# Sequence changes in a nanobody designed against an archaeal dephospho-CoA kinase

The target is the GTP-dependent dephospho-CoA kinase of a Candidatus Bathyarchaeota archaeon.

Target sequence: MKIIYAITPELRKTLKTPFGILLCGTFPESMKKFATIVEERKPPKIVTVGDTVTRNLHRHGISPQLSITDNRSMRKPIRPTIYPVDKIVKVKNPQGTITEEAAKAVHEAILKSEKVQIRVDGEEDLLTIIAVLNSPEKTLVVYGQPYEGMVVVEVTAEKKAEASRILEAMKVRKPK

Starting nanobody, numbered sequentially along the chain: EVQLVESGGGLVQAGGSLRLSCVASGIISRFSLMAWYRQPPGNERDWVATIFVTTALYADSVKGRFTVSRDNAKNTLYLQMNSLEPEDTATYYCWDNINDIWGQGTLVTVSS

This is the structural model for those sequences.
């Protein structure tokens, strides 16, 4: 049985507000701020969602334990980047959805200690919700905010509860 | 203040089966990741199985023998354990991710 969660137009508008701390500025400026956060908070895991933030972290010598990419930047195709990871997993996740396949891949990747890249056929941004729900507390989940910078979500019980409410608000579709 | 209570442990012969239950005293979000861990005597707690909604994952040592399932209407998590081996002897714990709460554990002993 495959379950697909689909975002509604109303929920999409709500999710345009950053889910965590927005680090504004140029790439060097936001990365300096991020590096300071990492050093201060010593997160057990770092998860990236999106091609740009994944590339930026690697360029600064920060290798996330899980990176979720779709080979797009601002909804335009880009060349796939090869990162030093232990495993690459490919999943389908149509725009505006969270598929059971994609959620399982995120779940498995976070549970293991190996470094994983999930390559998404579709759109990866909503998988931030799954990453927050399934990650240990104090994990940093990082995604890009187009034209503004990067958002850093520290995983807490409160953030997990918020992520759970977002999933509850999505529509459930069951393919045959 | 939600609490988790495991039950169903006991003594069983190798090759036998047991079904563990973990009942929550209150409502746990259907989107909470829930898990079973086990602590063998004198050892650290090891991951056994995790369920997120309907998607289940298993440690390699139990894959194919154990099945985790969830009944949200009863606020209950289950672990069906088949083809038990002496190495499965441990105290089994239930865990709820969102609230970060553990049960008190239920002892499973598998005899040769």
């Amino acid at each position: 049985m495959k379950i697909i969660y689909a975002i509604t137009p109303e929920l999409r508008k709500t999710l345009k507000t950053p889910f965590g701390i927005l680090l504004c500025g140029t790439f060097p400026e936001s990365m300096k701020k991020f590096a300071t956060i990492v050093e201060e908070r010593k997160p057990p895991k770092i998860v990236t969602v999106g091609d740009t933030v994944t590339r930026n972290l690697h360029r600064h010598g920060i290798s996330p334990q899980l990176s979720i990419t779709d080979n797009r930047s601002m909804r335009k195709p880009i060349r796939p980047t090869i990162y030093p990871v232990d495993k690459i997993v490919k999943v389908k996740n149509p725009q505006g959805t969270i598929t059971e396949e994609a959620a399982k891949a995120v779940h498995e990747a976070i549970l293991k200690s190996e470094k994983v890249q999930i390559r998404v056929d579709g759109e990866e941004d909503l998988l931030t919700i799954i990453a927050v729900l399934n990650s240990p507390e104090k994990t940093l989940v990082v995604y890009g905010q187009p034209y503004e910078g990067m958002v850093v979500v520290e995983v807490t019980a409160e953030k997990k509860a918020e992520a759970s409410r977002i999933l509850e608000a999505m529509k459930v579709r069951k393919p045959k | 203040e939600v609490q988790l209570v495991e039950s169903g442990g006991g003594l069983v012969q190798a090759g036998g089966s047991l079904r563990l239950s973990c009942v929550a005293s209150g409502i746990i979000s259907r989107f909470s990741l829930m898990a079973w861990y086990r602590q063998p005597p004198g050892n650290e707690r090891d991951w056994v199985a995790t369920i997120f909604v309907t998607t289940a994952l298993y440690a390699d040592s139990v894959k194919g023998r154990f099945t985790v399932s969830r009944d949200n209407a009863k606020n209950t998590l289950y672990l069906q354990m088949n083809s038990l081996e002496p190495e499965d002897t441990a105290t089994y714990y239930c865990w709820d991710n969102i609230n970060d709460i553990w049960g008190q554990g239920t002892l499973v002993t598998v005899s040769s």

All structures and effects of sequence changes described here are computed predictions rather than measurements.

## Step 1: I98Q

In the binder's CDR3, I98 only grazes target residues L133, A157, K160 and S164. With glutamine there, the design ranks far worse than the start, and no reliable pose emerges. Such light contact hardly explains the loss, although a polar amide may be ill suited to lie beside the target's leucine and alanine.

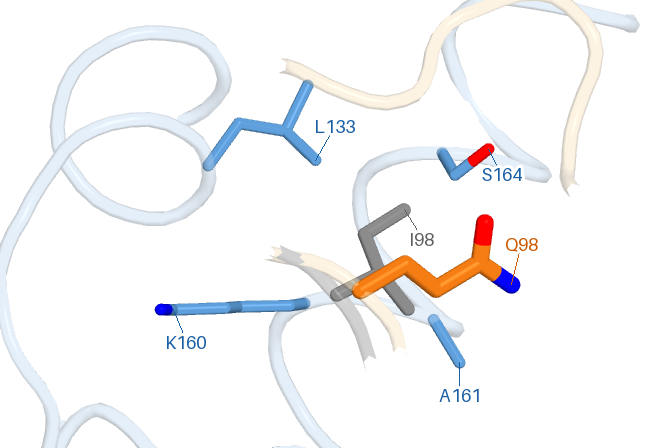
I98Q, overlaid on the earlier pose near target L133, K160, A161 and S164, with the old side chain gray, the new one orange and target residues blue. Dashes in these pictures mark polar contacts in a single prediction; the text follows the consensus of the predictions, so the two can differ.

## Step 2: S29N/T54P

Binder S29 (CDR1) hydrogen-bonds to target S164, and binder T54 (CDR2) to target E100. Replacing both lowers computed binding and leaves the pose uncertain. Two hydrogen-bonding hydroxyls disappear together, so neither change can be singled out.

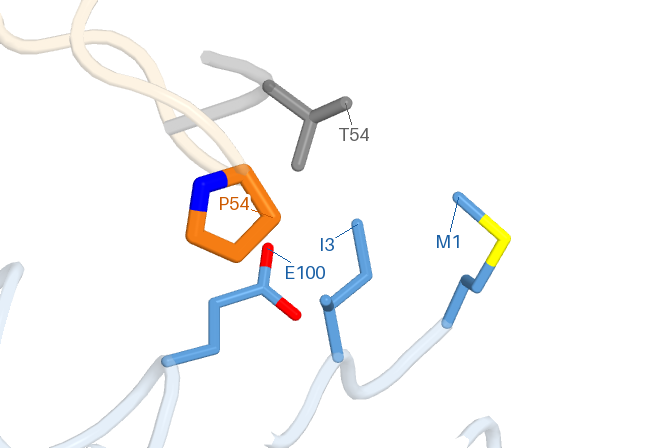
T54P, overlaid on the earlier pose near target M1, I3 and E100.

## Step 3: F31L/I98Y

The ring of binder F31 (CDR1) rests against target Y5, L167 and E168, while I98 makes its glancing contacts. The paired change is predicted to destabilize the complex severely, with no dependable placement of the binder. The lost ring at 31, the added bulk at 98, or both could be responsible.

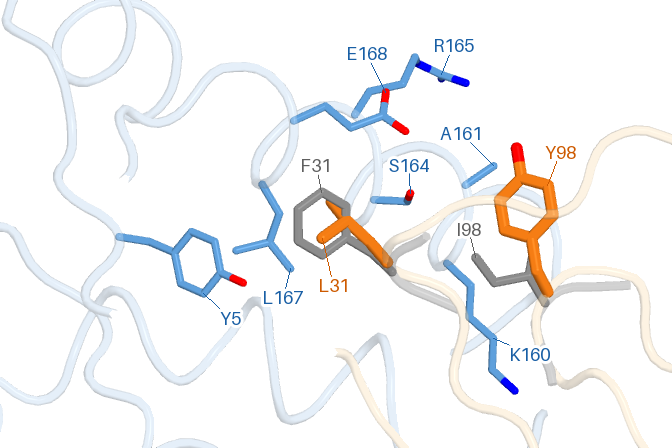
F31L/I98Y, overlaid on the earlier pose near target Y5, K160, S164, L167 and E168.

## Step 4: F31I

This step alters only F31, the binder's contact with target Y5, L167 and E168. Computed binding drops sharply, and the pose is unresolved. Isoleucine is also hydrophobic, which suggests that the site needs the reach or flat face of a ring.

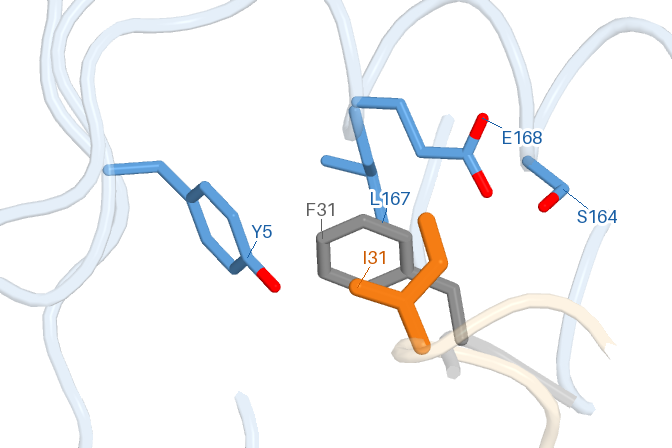
F31I, with target Y5, S164, L167 and E168.

## Step 5: S29R

Arginine replaces the small binder serine that hydrogen-bonds to target S164. The variant ranks far worse and has no trustworthy pose. A long, charged side chain may be hard to fit so close to this target helix.

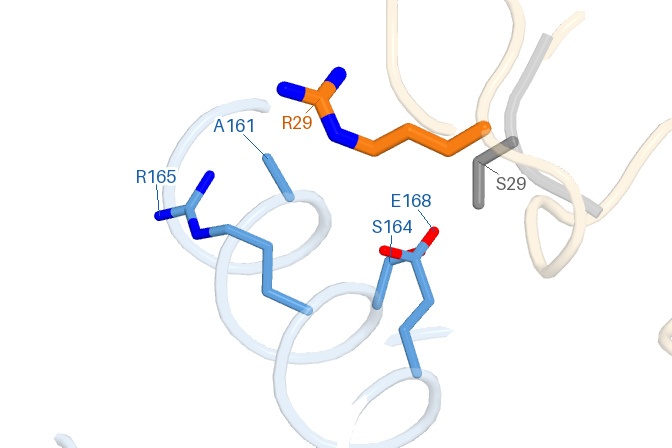
S29R, with target A161, S164, R165 and E168.

## Step 6: T54P/D100S

Binder T54 hydrogen-bonds to target E100, while binder D100 (CDR3) lies near another negative charge, target E137. Together, the changes are predicted to stabilize the complex, and this variant becomes the working design.

The binder shifts. Its P54 now nestles among target I4, Y5 and V172 through P175, and its S100 hydrogen-bonds to E137. Binder W47 and T50 gain interactions with target H107, and binder F52 reaches target A103. The S29 hydrogen bond is lost, as are the contacts of binder F31 with Y5 and binder T55 with target K104. Relief of charge repulsion and a snug nonpolar fit for proline are both plausible causes. Neither is tested alone, and proline also appears in the unfavorable pair of step 2.

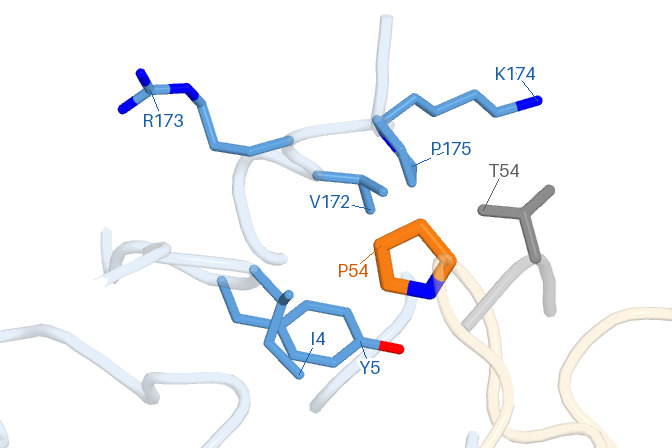
T54P among target I4, Y5 and V172 through P175, with the old binder overlaid on the new pose.

## Step 7: F31D

In the working design, binder F31 touches target E168 and V172, and its backbone hydrogen-bonds to target S164. Aspartate sends computed binding steeply down. The backbone bond survives, but a carboxylate now sits near E168, probably trading packing for repulsion. Binder P54 also loses target I4 and V172, and new contacts with target L111 and K171 do not appear to compensate.

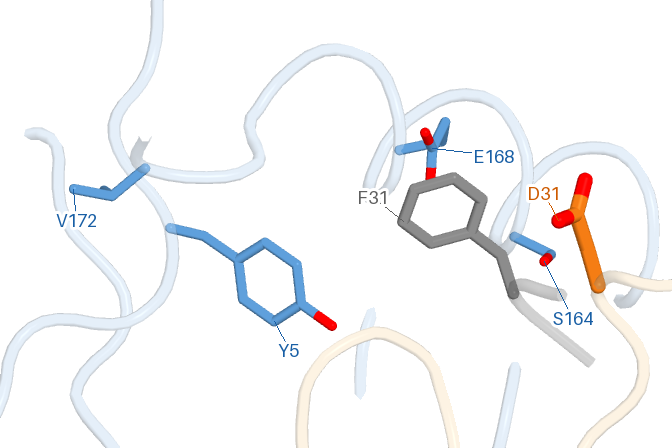
F31D, with target Y5, S164, E168 and V172.

## Step 8: T50Y

Binder T50 (CDR2) both lies against target H107 and hydrogen-bonds to it. The tyrosine variant ranks far below the working design, without a credible pose. Tyrosine retains a hydroxyl but holds it much farther out, probably spoiling a close fit to the histidine.

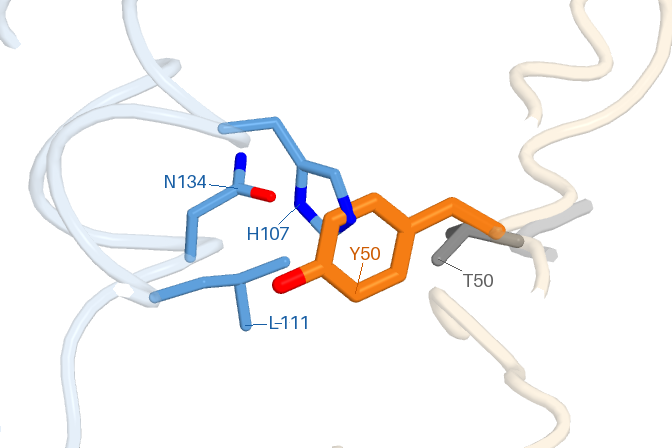
T50Y, overlaid on the earlier pose near target H107, L111 and N134.

## Step 9: P54W

Binder P54 is surrounded by target I4, Y5 and V172 through P175. Tryptophan is predicted to destabilize the complex greatly, and the binder cannot be placed with confidence. The indole may be too large for this niche, and the loop also loses proline's backbone constraint.

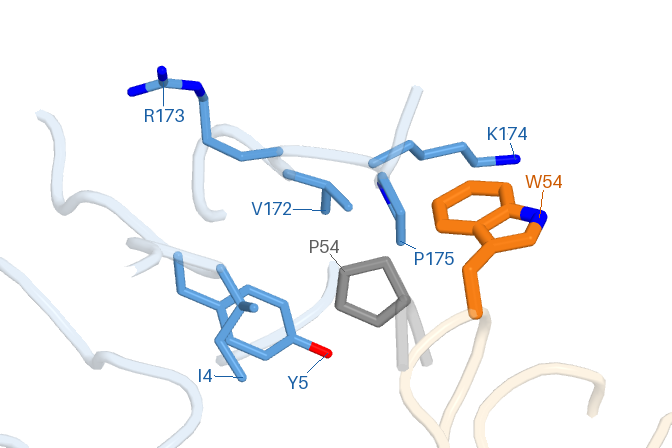
P54W, overlaid on the earlier pose near target I4, Y5 and V172 through P175.

## Step 10: F31L/I98N

Binder F31 contacts target S164, E168 and V172, while binder I98 brushes target E137, A157, K160, A161 and S164. With both replaced, the design ranks far worse and its pose is indeterminate. This agrees with the earlier losses at each position, though their shares cannot be separated.

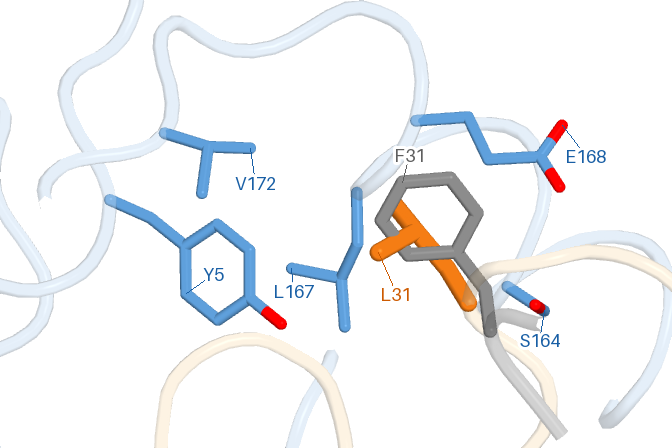
F31L, with target Y5, S164, L167, E168 and V172.

## Step 11: L57Y/S100Y

Binder L57 (CDR2) leans on target K104 and H107, and binder S100 hydrogen-bonds to target E137. Two tyrosines bring a large fall in computed binding, with no reliable pose. Either could crowd its site, so the result says little about each position alone.

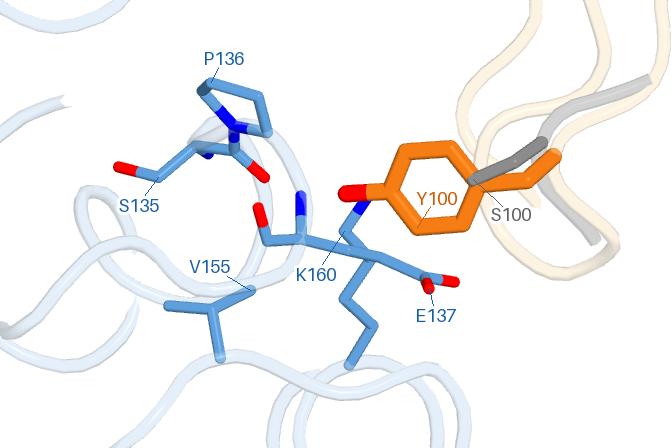
S100Y, overlaid on the earlier pose near target S135, P136, E137 and K160.

## Step 12: L57F

Here the binder leucine beside target K104 and H107 becomes phenylalanine. Computed binding goes up, and the change joins the working design. F57 keeps both contacts and adds target A103, so the broader ring likely covers more of this helix face. Aromatic character at 57 is therefore unlikely by itself to explain step 11.

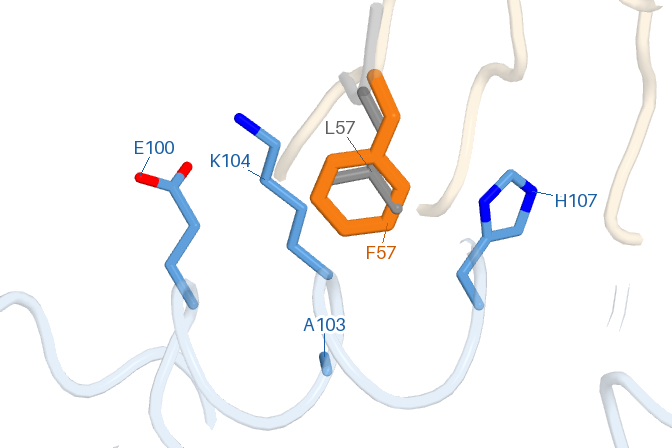
L57F, with target E100, A103, K104 and H107.

## Step 13: L33P

Binder L33 (CDR1) sits against target N134. The proline variant ranks better and becomes the working design. P33 contacts target L133 instead, a better match for a nonpolar ring. Binder F31 gains packing with target S164 and L167, and binder I98 with L133, while binder N97 loses its packing against target K160. Proline may shape CDR1 so that neighboring side chains seat more closely.

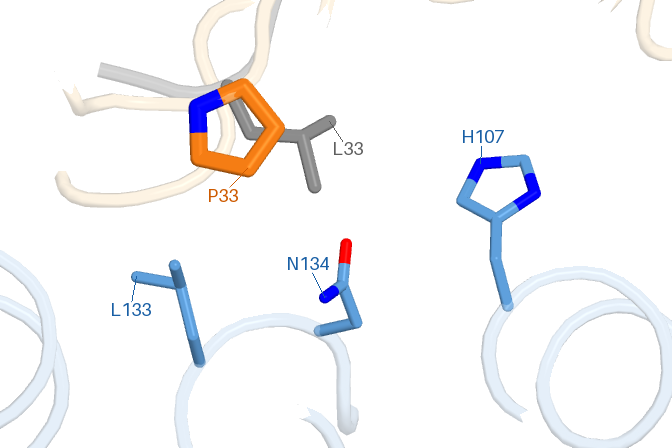
L33P, with target H107, L133 and N134.

## Step 14: T50N

Asparagine replaces the binder threonine that touches and hydrogen-bonds to target H107. The predicted complex is much less stable, and no clear pose is found. As with tyrosine, the ability to hydrogen-bond is not enough, suggesting that threonine's compact, branched shape matters.

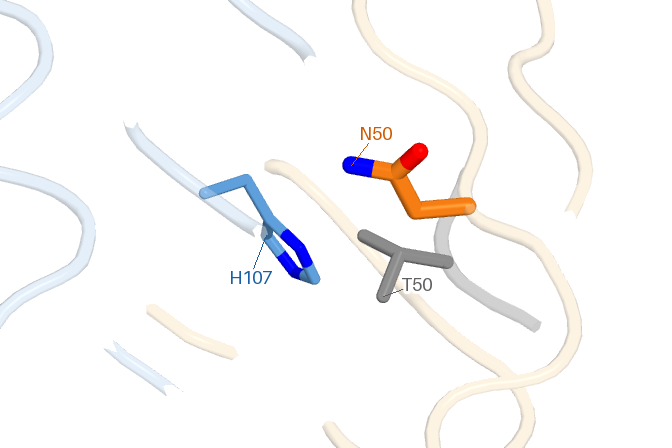
T50N, with target H107.

## Step 15: S29I/F57V

Binder S29 now only skims target S164, whereas binder F57 spans target A103, K104 and H107. Computed binding falls a long way with this pair. In a shifted pose, I29 has no consistent partner and V57 keeps only K104. Binder F31 loses target Y5, S164 and L167, while framework residues Y37 and E44 pick up target L111 and S113. Reduced coverage at 57 is a plausible contributor, but I29 may share the responsibility.

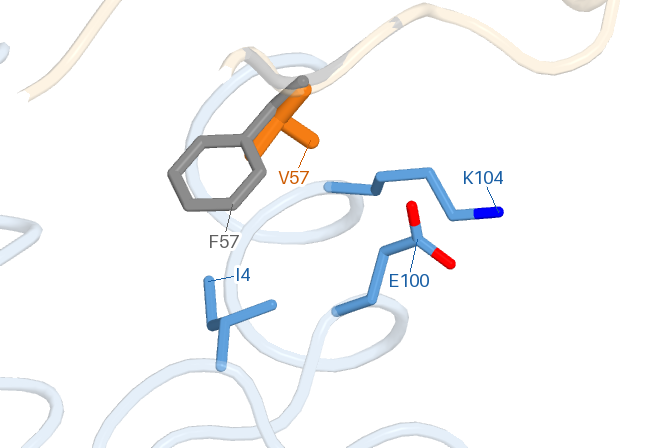
F57V near target I4, E100 and K104, with the old binder overlaid on the new pose.

## Step 16: F57L

This change restores leucine at the binder position covering target A103, K104 and H107, with P33 now present. The design ranks worse. Leucine loses A103, and binder F31 loses its packing against target S164. The reversal supports the inference that the ring's extra reach is useful.

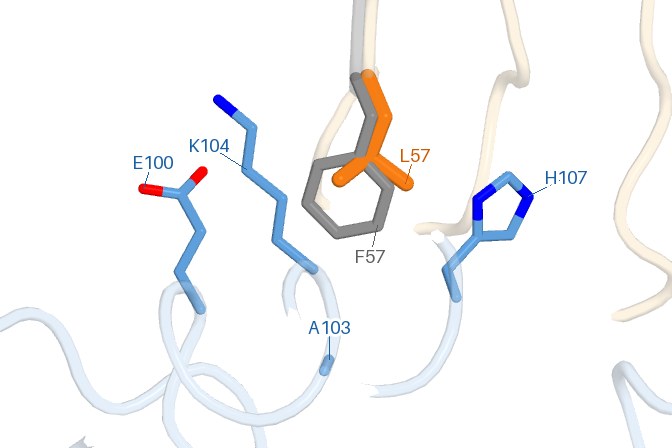
F57L, with target E100, A103, K104 and H107.

## Step 17: V53L/P54G

The backbone of binder V53 (CDR2) hydrogen-bonds to target Y5, and binder P54 contacts target I4, Y5, V172, R173 and P175. Changing both is predicted to destabilize the complex strongly. The binder moves, leaving L53 with faint contacts to target Y5, E100 and A103, and G54 with no lasting partner. Binder P33 trades target L133 for H107. Glycine probably empties the niche and loosens the loop, although its effect is not isolated from that of L53.

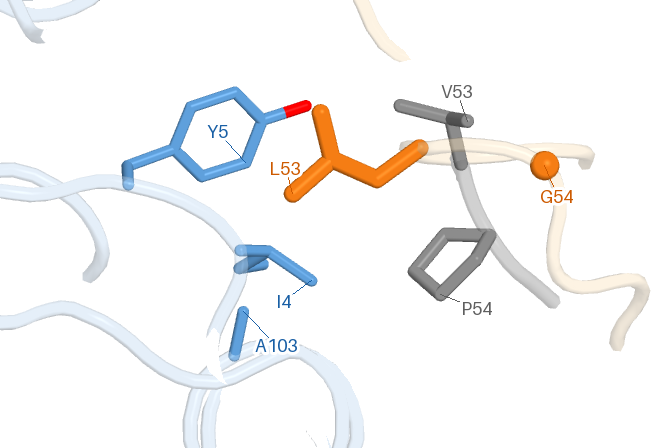
V53L/P54G near target I4, Y5 and A103, with the old binder overlaid on the new pose.

## Step 18: F31Y

Binder F31 now lies against target Y5, S164, L167, E168 and V172. With tyrosine, computed binding is essentially unchanged, and the working design keeps phenylalanine. Y31 touches the same residues, consistent with a site that needs the ring and gains nothing from a hydroxyl.

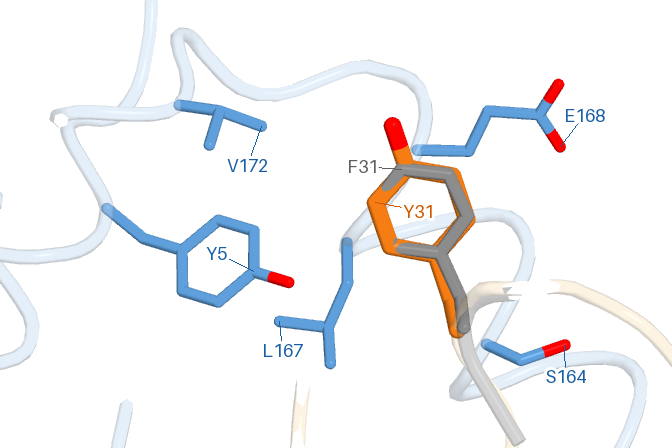
F31Y, with target Y5, S164, L167, E168 and V172.

## L33P/T54P/L57F/D100S and the target's preferences

The best design carries L33P/T54P/L57F/D100S. It ranks far above the start, and its interface is predicted with confidence.

Final sequence: EVQLVESGGGLVQAGGSLRLSCVASGIISRFSPMAWYRQPPGNERDWVATIFVPTAFYADSVKGRFTVSRDNAKNTLYLQMNSLEPEDTATYYCWDNINSIWGQGTLVTVSS

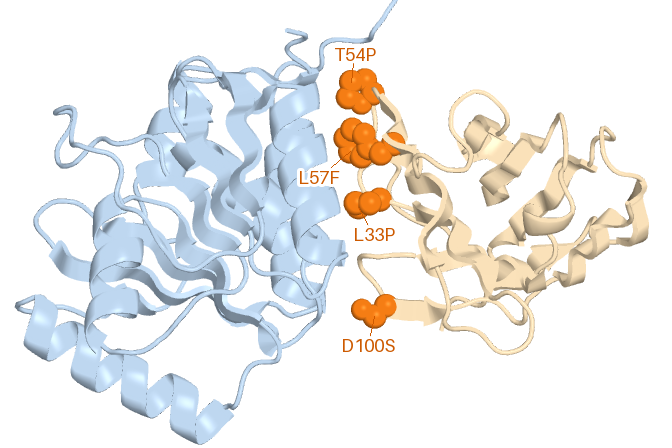
The final complex, with the target pale blue, the binder pale orange and side chains that differ from the start shown as orange spheres.

The predictions favor two aromatic anchors on the binder: phenylalanine or tyrosine at 31, against target Y5, L167, E168 and V172, and phenylalanine at 57, across target A103, K104 and H107. They also favor compact residues, with proline at 33 against target L133, threonine at 50 against H107, and isoleucine at 98 near target L133, K160 and A161. Proline at 54, between the target's I4–Y5 strand and C-terminal loop, and serine at 100, beside target E137, are favored as a pair.

Binder W47, F52, T55 and N97 also carry the modelled interface, but their preferences are untested. So is the effect of two remaining like-charge pairs, binder R30 near target K174 and binder K63 near target K104.

The predictions argue against aliphatic or acidic residues at 31, tyrosine or asparagine at 50, tryptophan at 54, smaller aliphatic side chains at 57, arginine at 29 and glutamine at 98.